A leucine on a helix of the Pseudomonas protein-glutamate methylesterase lay at the heart of the site studied here, held between the CDR3 and framework of a nanobody. All structures and binding effects described below were predicted by computation, and none was measured.

Target sequence: MVVIGTSSGGLVALREMFGAMPEDFNAPIAITMHIGDRSLLPELLSTASPFPARFAKEGDLLIPGAVLIAPPGSHLLIGNGVVHLGHGAKENYCRPAIDPMFRSAAFSYRERAIAVLLTGELDDGTVGAQAVKSCGGVVVVQDPAEAESPSMPRSALDFFQVDHCLKLRAISPQLSELIRTSSERPNKNVS

Starting nanobody: QVQLQESGGGLVQAGGSLRLSCAASGTGVIIEYGGWYRQAPGKERELVAGINYGGRTQYADSVKSRFTISRDNAKNTVYLQMNSLKPEDTAVYYCAAIIYGGTLGEYWGQGTQVTVSS

Computed backbone of the complex, before any changes:
Amino acid sequence: MVVIGTSSGGLVALREMFGAMPEDFNAPIAITMHIGDRSLLPELLSTASPFPARFAKEGDLLIPGAVLIAPPGSHLLIGNGVVHLGHGAKENYCRPAIDPMFRSAAFSYRERAIAVLLTGELDDGTVGAQAVKSCGGVVVVQDPAEAESPSMPRSALDFFQVDHCLKLRAISPQLSELIRTSSERPNKNVS
Amino acid sequence: QVQLQESGGGLVQAGGSLRLSCAASGTGVIIEYGGWYRQAPGKERELVAGINYGGRTQYADSVKSRFTISRDNAKNTVYLQMNSLKPEDTAVYYCAAIIYGGTLGEYWGQGTQVTVSS
Repeated sequence: MVVIGTSSGGLVALREMFGAMPEDFNAPIAITMHIGDRSLLPELLSTASPFPARFAKEGDLLIPGAVLIAPPGSHLLIGNGVVHLGHGAKENYCRPAIDPMFRSAAFSYRERAIAVLLTGELDDGTVGAQAVKSCGGVVVVQDPAEAESPSMPRSALDFFQVDHCLKLRAISPQLSELIRTSSERPNKNVS
Repeated sequence: QVQLQESGGGLVQAGGSLRLSCAASGTGVIIEYGGWYRQAPGKERELVAGINYGGRTQYADSVKSRFTISRDNAKNTVYLQMNSLKPEDTAVYYCAAIIYGGTLGEYWGQGTQVTVSS
């Protein structure tokens, strides 16, 4: 599963990334962008690509072809292949926040989780992305040199060893490769 | 500075028609996505219809076949043609758009009342 975090500059970055996504992309996607009381992000993404995108609801299934976006005022949390909406305190001064989504994906999907940090202010997502990597998942960040707001991807690069630091145009192909390679590997067993 | 202005609301009998207009102001702006939302008293705001720059459309199931969204790029205007109106269509209708004017921004209109009497 792919989890994506962004803030300032995120509309442009997500549009570009989804415009480059192949039609046969075979993983569920969850997105947290720092948004206020309302957002047109679902509409932008649904019309930019063949993948319908919408705000997540409690109990939504995380299946291939799903693009679920954290709704205004709620954290998007991941457990047992479904979405849970968190109405608790703000994290990193935000609700929705990126860290709770990444952390829950790390625990639920472990080595199958791929976390993506794009353009954004401050450091939300850094600790959550580290959790994804510590649980065996993969972390991809947008190259801070091209990001409209480099602080968010740079924070992760400064905090721990990320797996990929890529220009925006290279991220969707890399995600497709990671998903394809994961589905072709046999299950890991302890002998 | 970019602003959205809705017009075309009003009172109409059931079975009638209305056409809403949403015009974007500003020099050199491009509507990447334009749409209409509605909110009835005591209910949450819901998407009615949307259209992107290339003309790809989306509709709520409750309005398919009765409502048509369109755009005039030369006038930076999005239209919602509402036919076969029902009392259940009564709501405040909001224009909303993603507009390029140097960077992408989200904009919302003030709302226009549509009332369908039986």

Numbering runs sequentially along each chain, without an antibody scheme. The leucine, target Leu40, met binder Tyr37, Ala96, Ile98, Glu106 and Trp108. Further along, binder Tyr33 lay against target Glu43 and Thr47, while binder Leu104 and Glu32 reached target Val12 and Arg15, respectively. Each round was compared with its parent, the best design up to that point.

## Round 1: Arg56 to His

By the model's reckoning, changing Arg56 to His in CDR2 gave a weaker binder than the parent. The arginine had only grazed target Ser46, Thr47 and Ser49. The variant could not be placed reliably, so its contacts offered no explanation.

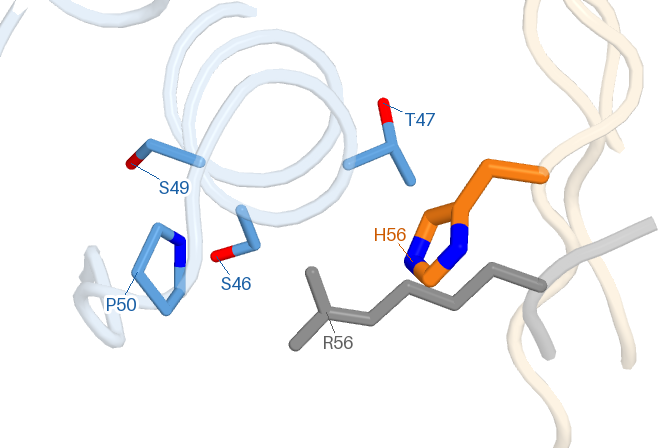
Arg56 to His beside target Ser46, Thr47 and Ser49, with the old side chain gray, the new one orange and target residues blue. Dashes in these pictures mark polar contacts in a single prediction; a bond that most other predictions lack is treated as absent in the text.

## Round 2: Glu106 to Trp

The binder bearing Glu106 to Trp was predicted to engage the target less tightly than the parent. This CDR3 glutamate had rested against target Ser39 and Leu40 and hydrogen-bonded to the Leu40 backbone. No dependable pose emerged, but a bulky indole may have suited that polar contact poorly.

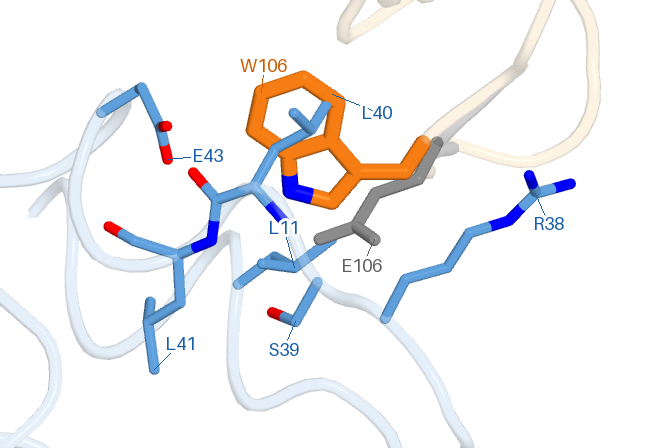
Glu106 to Trp, laid onto the parent's pose near target Arg38, Ser39 and Leu40.

## Round 3: Arg56 to Lys and Leu104 to Met

Predicted binding improved after Arg56 to Lys and Leu104 to Met, and both were carried forward. Where arginine had made glancing contact, Lys56 hydrogen-bonded to the backbone of target Ser46 and Ser49 and leaned on Thr47. In CDR3, Met104 kept the contact with target Val12 and added Leu11, as a longer, flexible nonpolar chain might. This round did not separate their contributions.

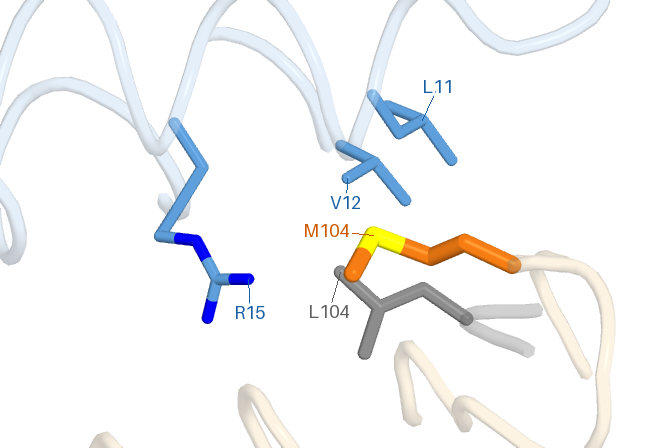
Leu104 to Met beside target Leu11, Val12 and Arg15.

## Round 4: Ile98 to Val

The model rated the Ile98 to Val variant a stronger binder, and it became the parent. Both side chains touched target Leu40 and Leu44 from CDR3, so the contacts alone did not explain the gain. The smaller valine perhaps fitted more comfortably against the leucines.

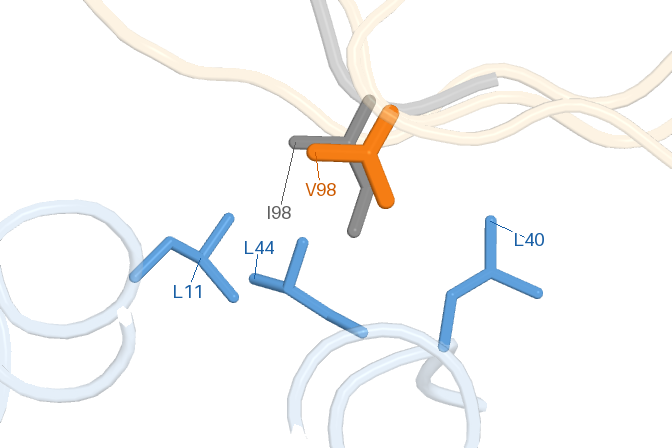
Ile98 to Val beside target Leu11, Leu40 and Leu44.

## Round 5: Gln58 to Leu

With Gln58 to Leu, the binder was expected to hold the target more tightly, and the substitution was kept. The CDR2 glutamine had merely brushed target Glu43 and Thr47, whereas leucine settled against both and against Ser46. Covering the carbon atoms of these polar residues apparently outweighed a hydrogen bond lost between binder Glu106 and target Ser39.

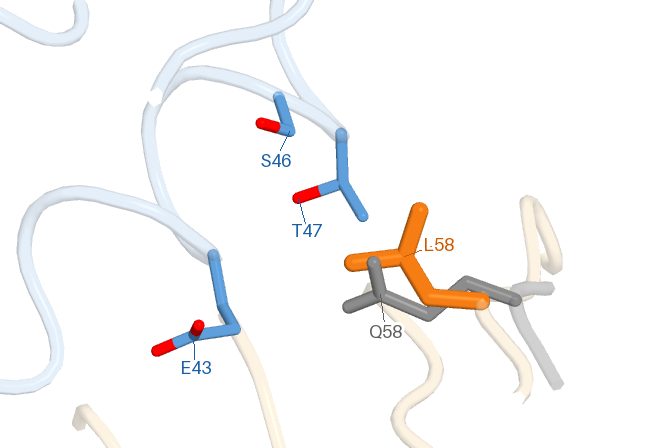
Gln58 to Leu beside target Glu43, Ser46 and Thr47.

## Round 6: Lys56 to Leu and Glu106 to Leu

Computed binding deteriorated sharply after Lys56 to Leu and Glu106 to Leu. In the parent, Lys56 had bonded to the target backbone at Ser46 and Ser49, and Glu106 at Leu40. Leucine side chains cannot form hydrogen bonds, a plausible cause, although the pose was uncertain and neither substitution could be singled out.

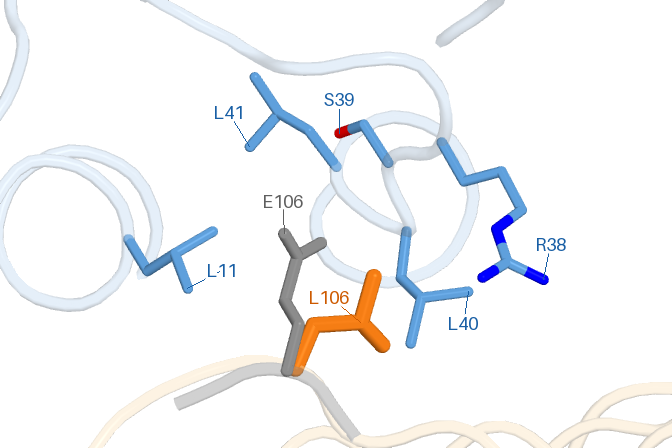
Glu106 to Leu, laid onto the parent's pose near target Leu11, Ser39 and Leu40.

## Round 7: Tyr33 to Arg and Glu106 to Lys

By the model's estimate, Tyr33 to Arg with Glu106 to Lys made a far weaker binder than the parent. The pair removed the CDR1 ring that covered target Glu43 and Thr47 and reversed the charge beside target Ser39 and Leu40. Repulsion from target Arg15 and Arg38 may have contributed, but there was no trustworthy pose to check.

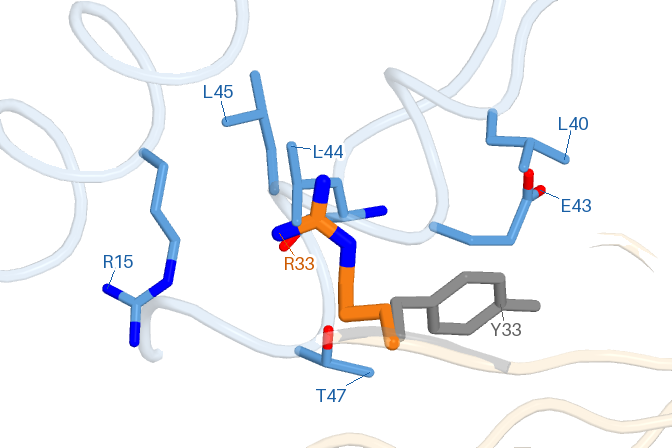
Tyr33 to Arg, laid onto the parent's pose near target Arg15, Glu43 and Thr47.

## Round 8: Lys56 to Arg and Glu106 to Asn

The binder bearing Lys56 to Arg and Glu106 to Asn was predicted to engage about as tightly as the parent, which was retained. Arginine reproduced the lysine's contacts. Asn106 gave up target Leu11 and Ser39 but still touched Leu40 and bonded to its backbone, suggesting that this bond mattered more than negative charge.

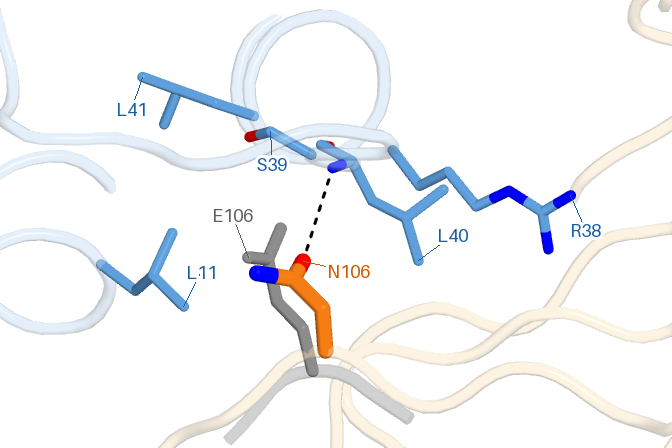
Glu106 to Asn beside target Leu11, Ser39 and Leu40.

## Round 9: Glu32 to Tyr

Modelled binding deteriorated after Glu32 to Tyr in CDR1. Tyrosine still lay against target Arg15, but the glutamate's salt bridge was gone. Packing alone seemed a poor replacement for charge pairing.

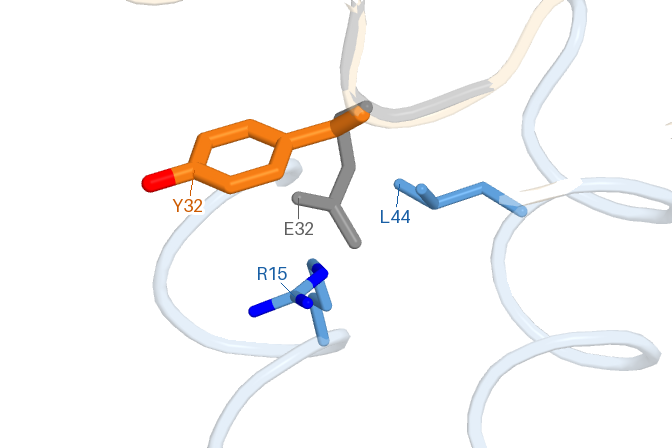
Glu32 to Tyr beside target Arg15 and Leu44.

## Round 10: Val98 to Lys

The model judged the Val98 to Lys variant a much weaker binder than the parent. Valine had nestled against target Leu40 and Leu44, and the variant found no convincing pose. Burying a charge between these leucines would probably be costly.

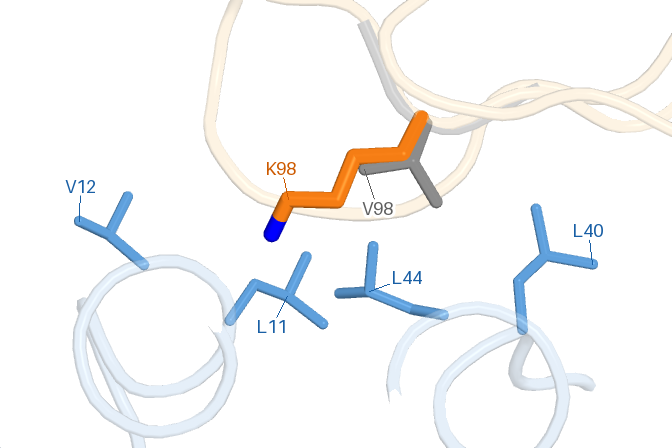
Val98 to Lys, laid onto the parent's pose near target Leu40 and Leu44.

## Round 11: Asn52 to Phe and Tyr100 to Trp

With Asn52 to Phe and Tyr100 to Trp, the binder was expected to engage far less tightly than the parent, and its pose changed. Asn52 in CDR2 had bonded to the backbone of target Thr47, whereas Phe52 lay on Leu11, Val12 and Arg15. In CDR3, Tyr100 had skimmed target Val12, whereas Trp100 met Ser8, Gly9 and Glu148. The new contacts apparently did not compensate for the old arrangement.

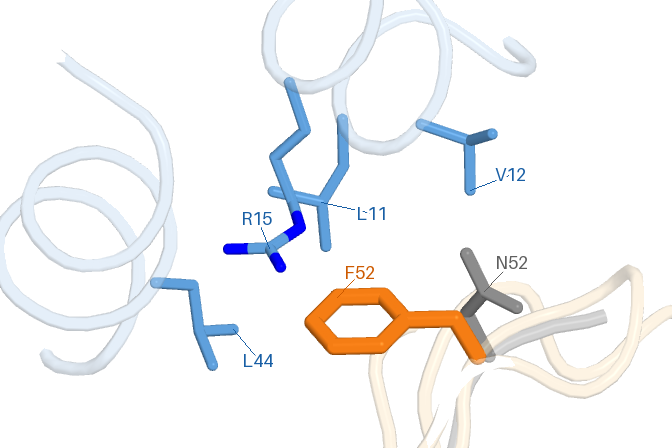
Asn52 to Phe, with the parent laid onto the new pose near target Leu11, Val12 and Arg15.

## Round 12: Gly28 to Asn and Gly101 to Ala

Predicted binding improved after Gly28 to Asn in CDR1 and Gly101 to Ala in CDR3, and both were carried forward. Neither position touched the target consistently before or after, so contacts did not explain the result. Replacing glycine may have restrained one or both loops.

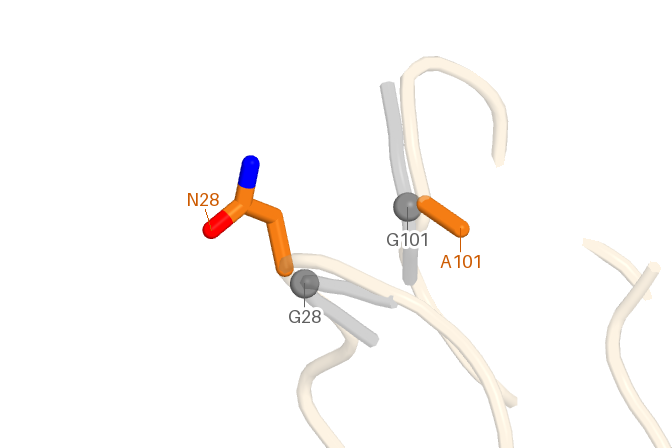
Gly28 to Asn and Gly101 to Ala, with no target residue near enough to draw.

## Round 13: Glu32 to Trp and Asn52 to Asp

By the model's reckoning, Glu32 to Trp with Asn52 to Asp gave a far weaker binder than the parent. Trp32 made no lasting contact, while Asp52 took over the salt bridge to target Arg15 but lost the bond to the Thr47 backbone. Binder Tyr33 gained contact with target Leu40, yet binder Lys56 and Trp108 lost their bonds to the target backbone. Relocating the charge pair may have unsettled the wider interface.

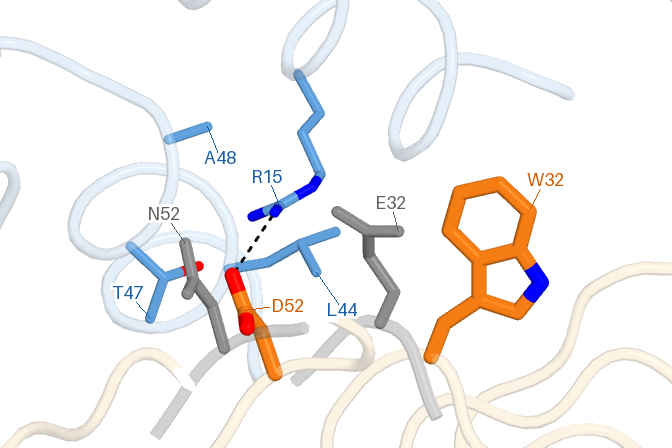
Asn52 to Asp and Glu32 to Trp, with target Arg15, Leu44 and Thr47.

## Round 14: Lys56 to Arg

The binder bearing Lys56 to Arg alone was computed to engage about as tightly as the parent, so lysine stayed. Arginine kept contact with target Thr47, this time without the backbone bonds to Ser46 and Ser49. Those bonds therefore seemed dispensable, hinting that Met104 had contributed to the gain in round 3.

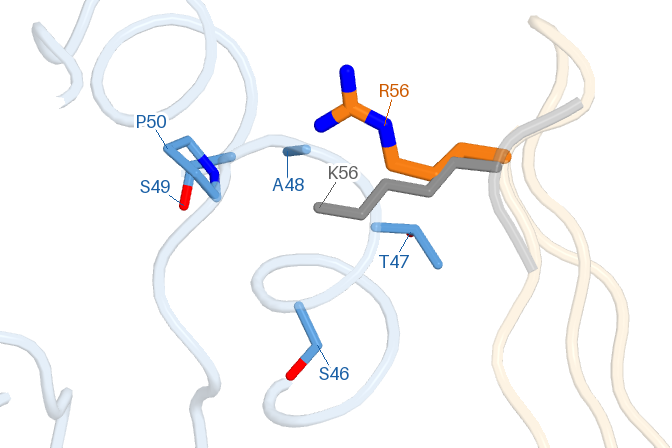
Lys56 to Arg beside target Ser46, Thr47 and Ser49.

## Round 15: Leu58 to Tyr and Val98 to Thr

Modelled binding deteriorated greatly after Leu58 to Tyr and Val98 to Thr, and no reliable pose was found. Tyrosine may have crowded target Glu43, Ser46 and Thr47, where leucine had fitted, or threonine's hydroxyl may have been ill suited to target Leu40 and Leu44. The effects could not be separated.

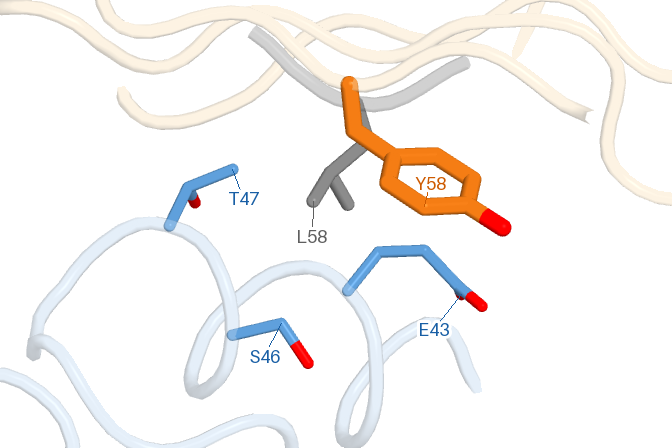
Leu58 to Tyr, laid onto the parent's pose near target Glu43, Ser46 and Thr47.

## Round 16: Thr103 to Ser

The model found the Thr103 to Ser variant about as good a binder as the parent, which was retained. The CDR3 threonine had scarcely reached target Glu148 and serine made no consistent contact, so the lost methyl group probably mattered little.

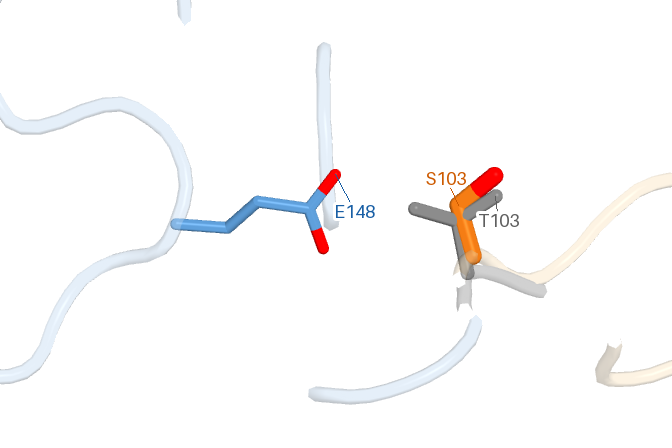
Thr103 to Ser, with target Glu148.

## The resulting design

The best design came from round 12 and was predicted to bind far better than the starting nanobody. It carried Gly28 to Asn, Arg56 to Lys, Gln58 to Leu, Ile98 to Val, Gly101 to Ala and Leu104 to Met, and its interface was modelled with confidence.

Final sequence: QVQLQESGGGLVQAGGSLRLSCAASGTNVIIEYGGWYRQAPGKERELVAGINYGGKTLYADSVKSRFTISRDNAKNTVYLQMNSLKPEDTAVYYCAAVIYAGTMGEYWGQGTQVTVSS

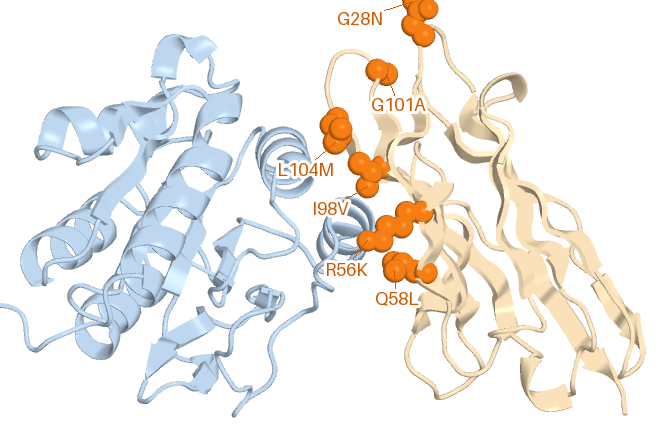
The final complex, with the target pale blue, the binder pale orange and the substituted side chains as orange spheres.

The predictions favored compact nonpolar packing: binder Val98 against target Leu40 and Leu44, and Leu58 against target Glu43, Ser46 and Thr47. Binder Met104 extended this surface to target Leu11 and Val12, while the binder's Tyr33, Tyr37 and Trp108 supplied aromatic contacts.

Around that core, they favored an acid at binder position 32 to pair with target Arg15, Glu or Asn at 106 to meet the target's Leu40 backbone, and a long basic side chain at 56. Binder Asn52 at target Thr47, and the replacement of the glycines at binder positions 28 and 101, were supported only by paired substitutions. The predictions argued against a charge at binder position 98, histidine at 56, and aromatic rings in place of the polar residues at 32 and 106.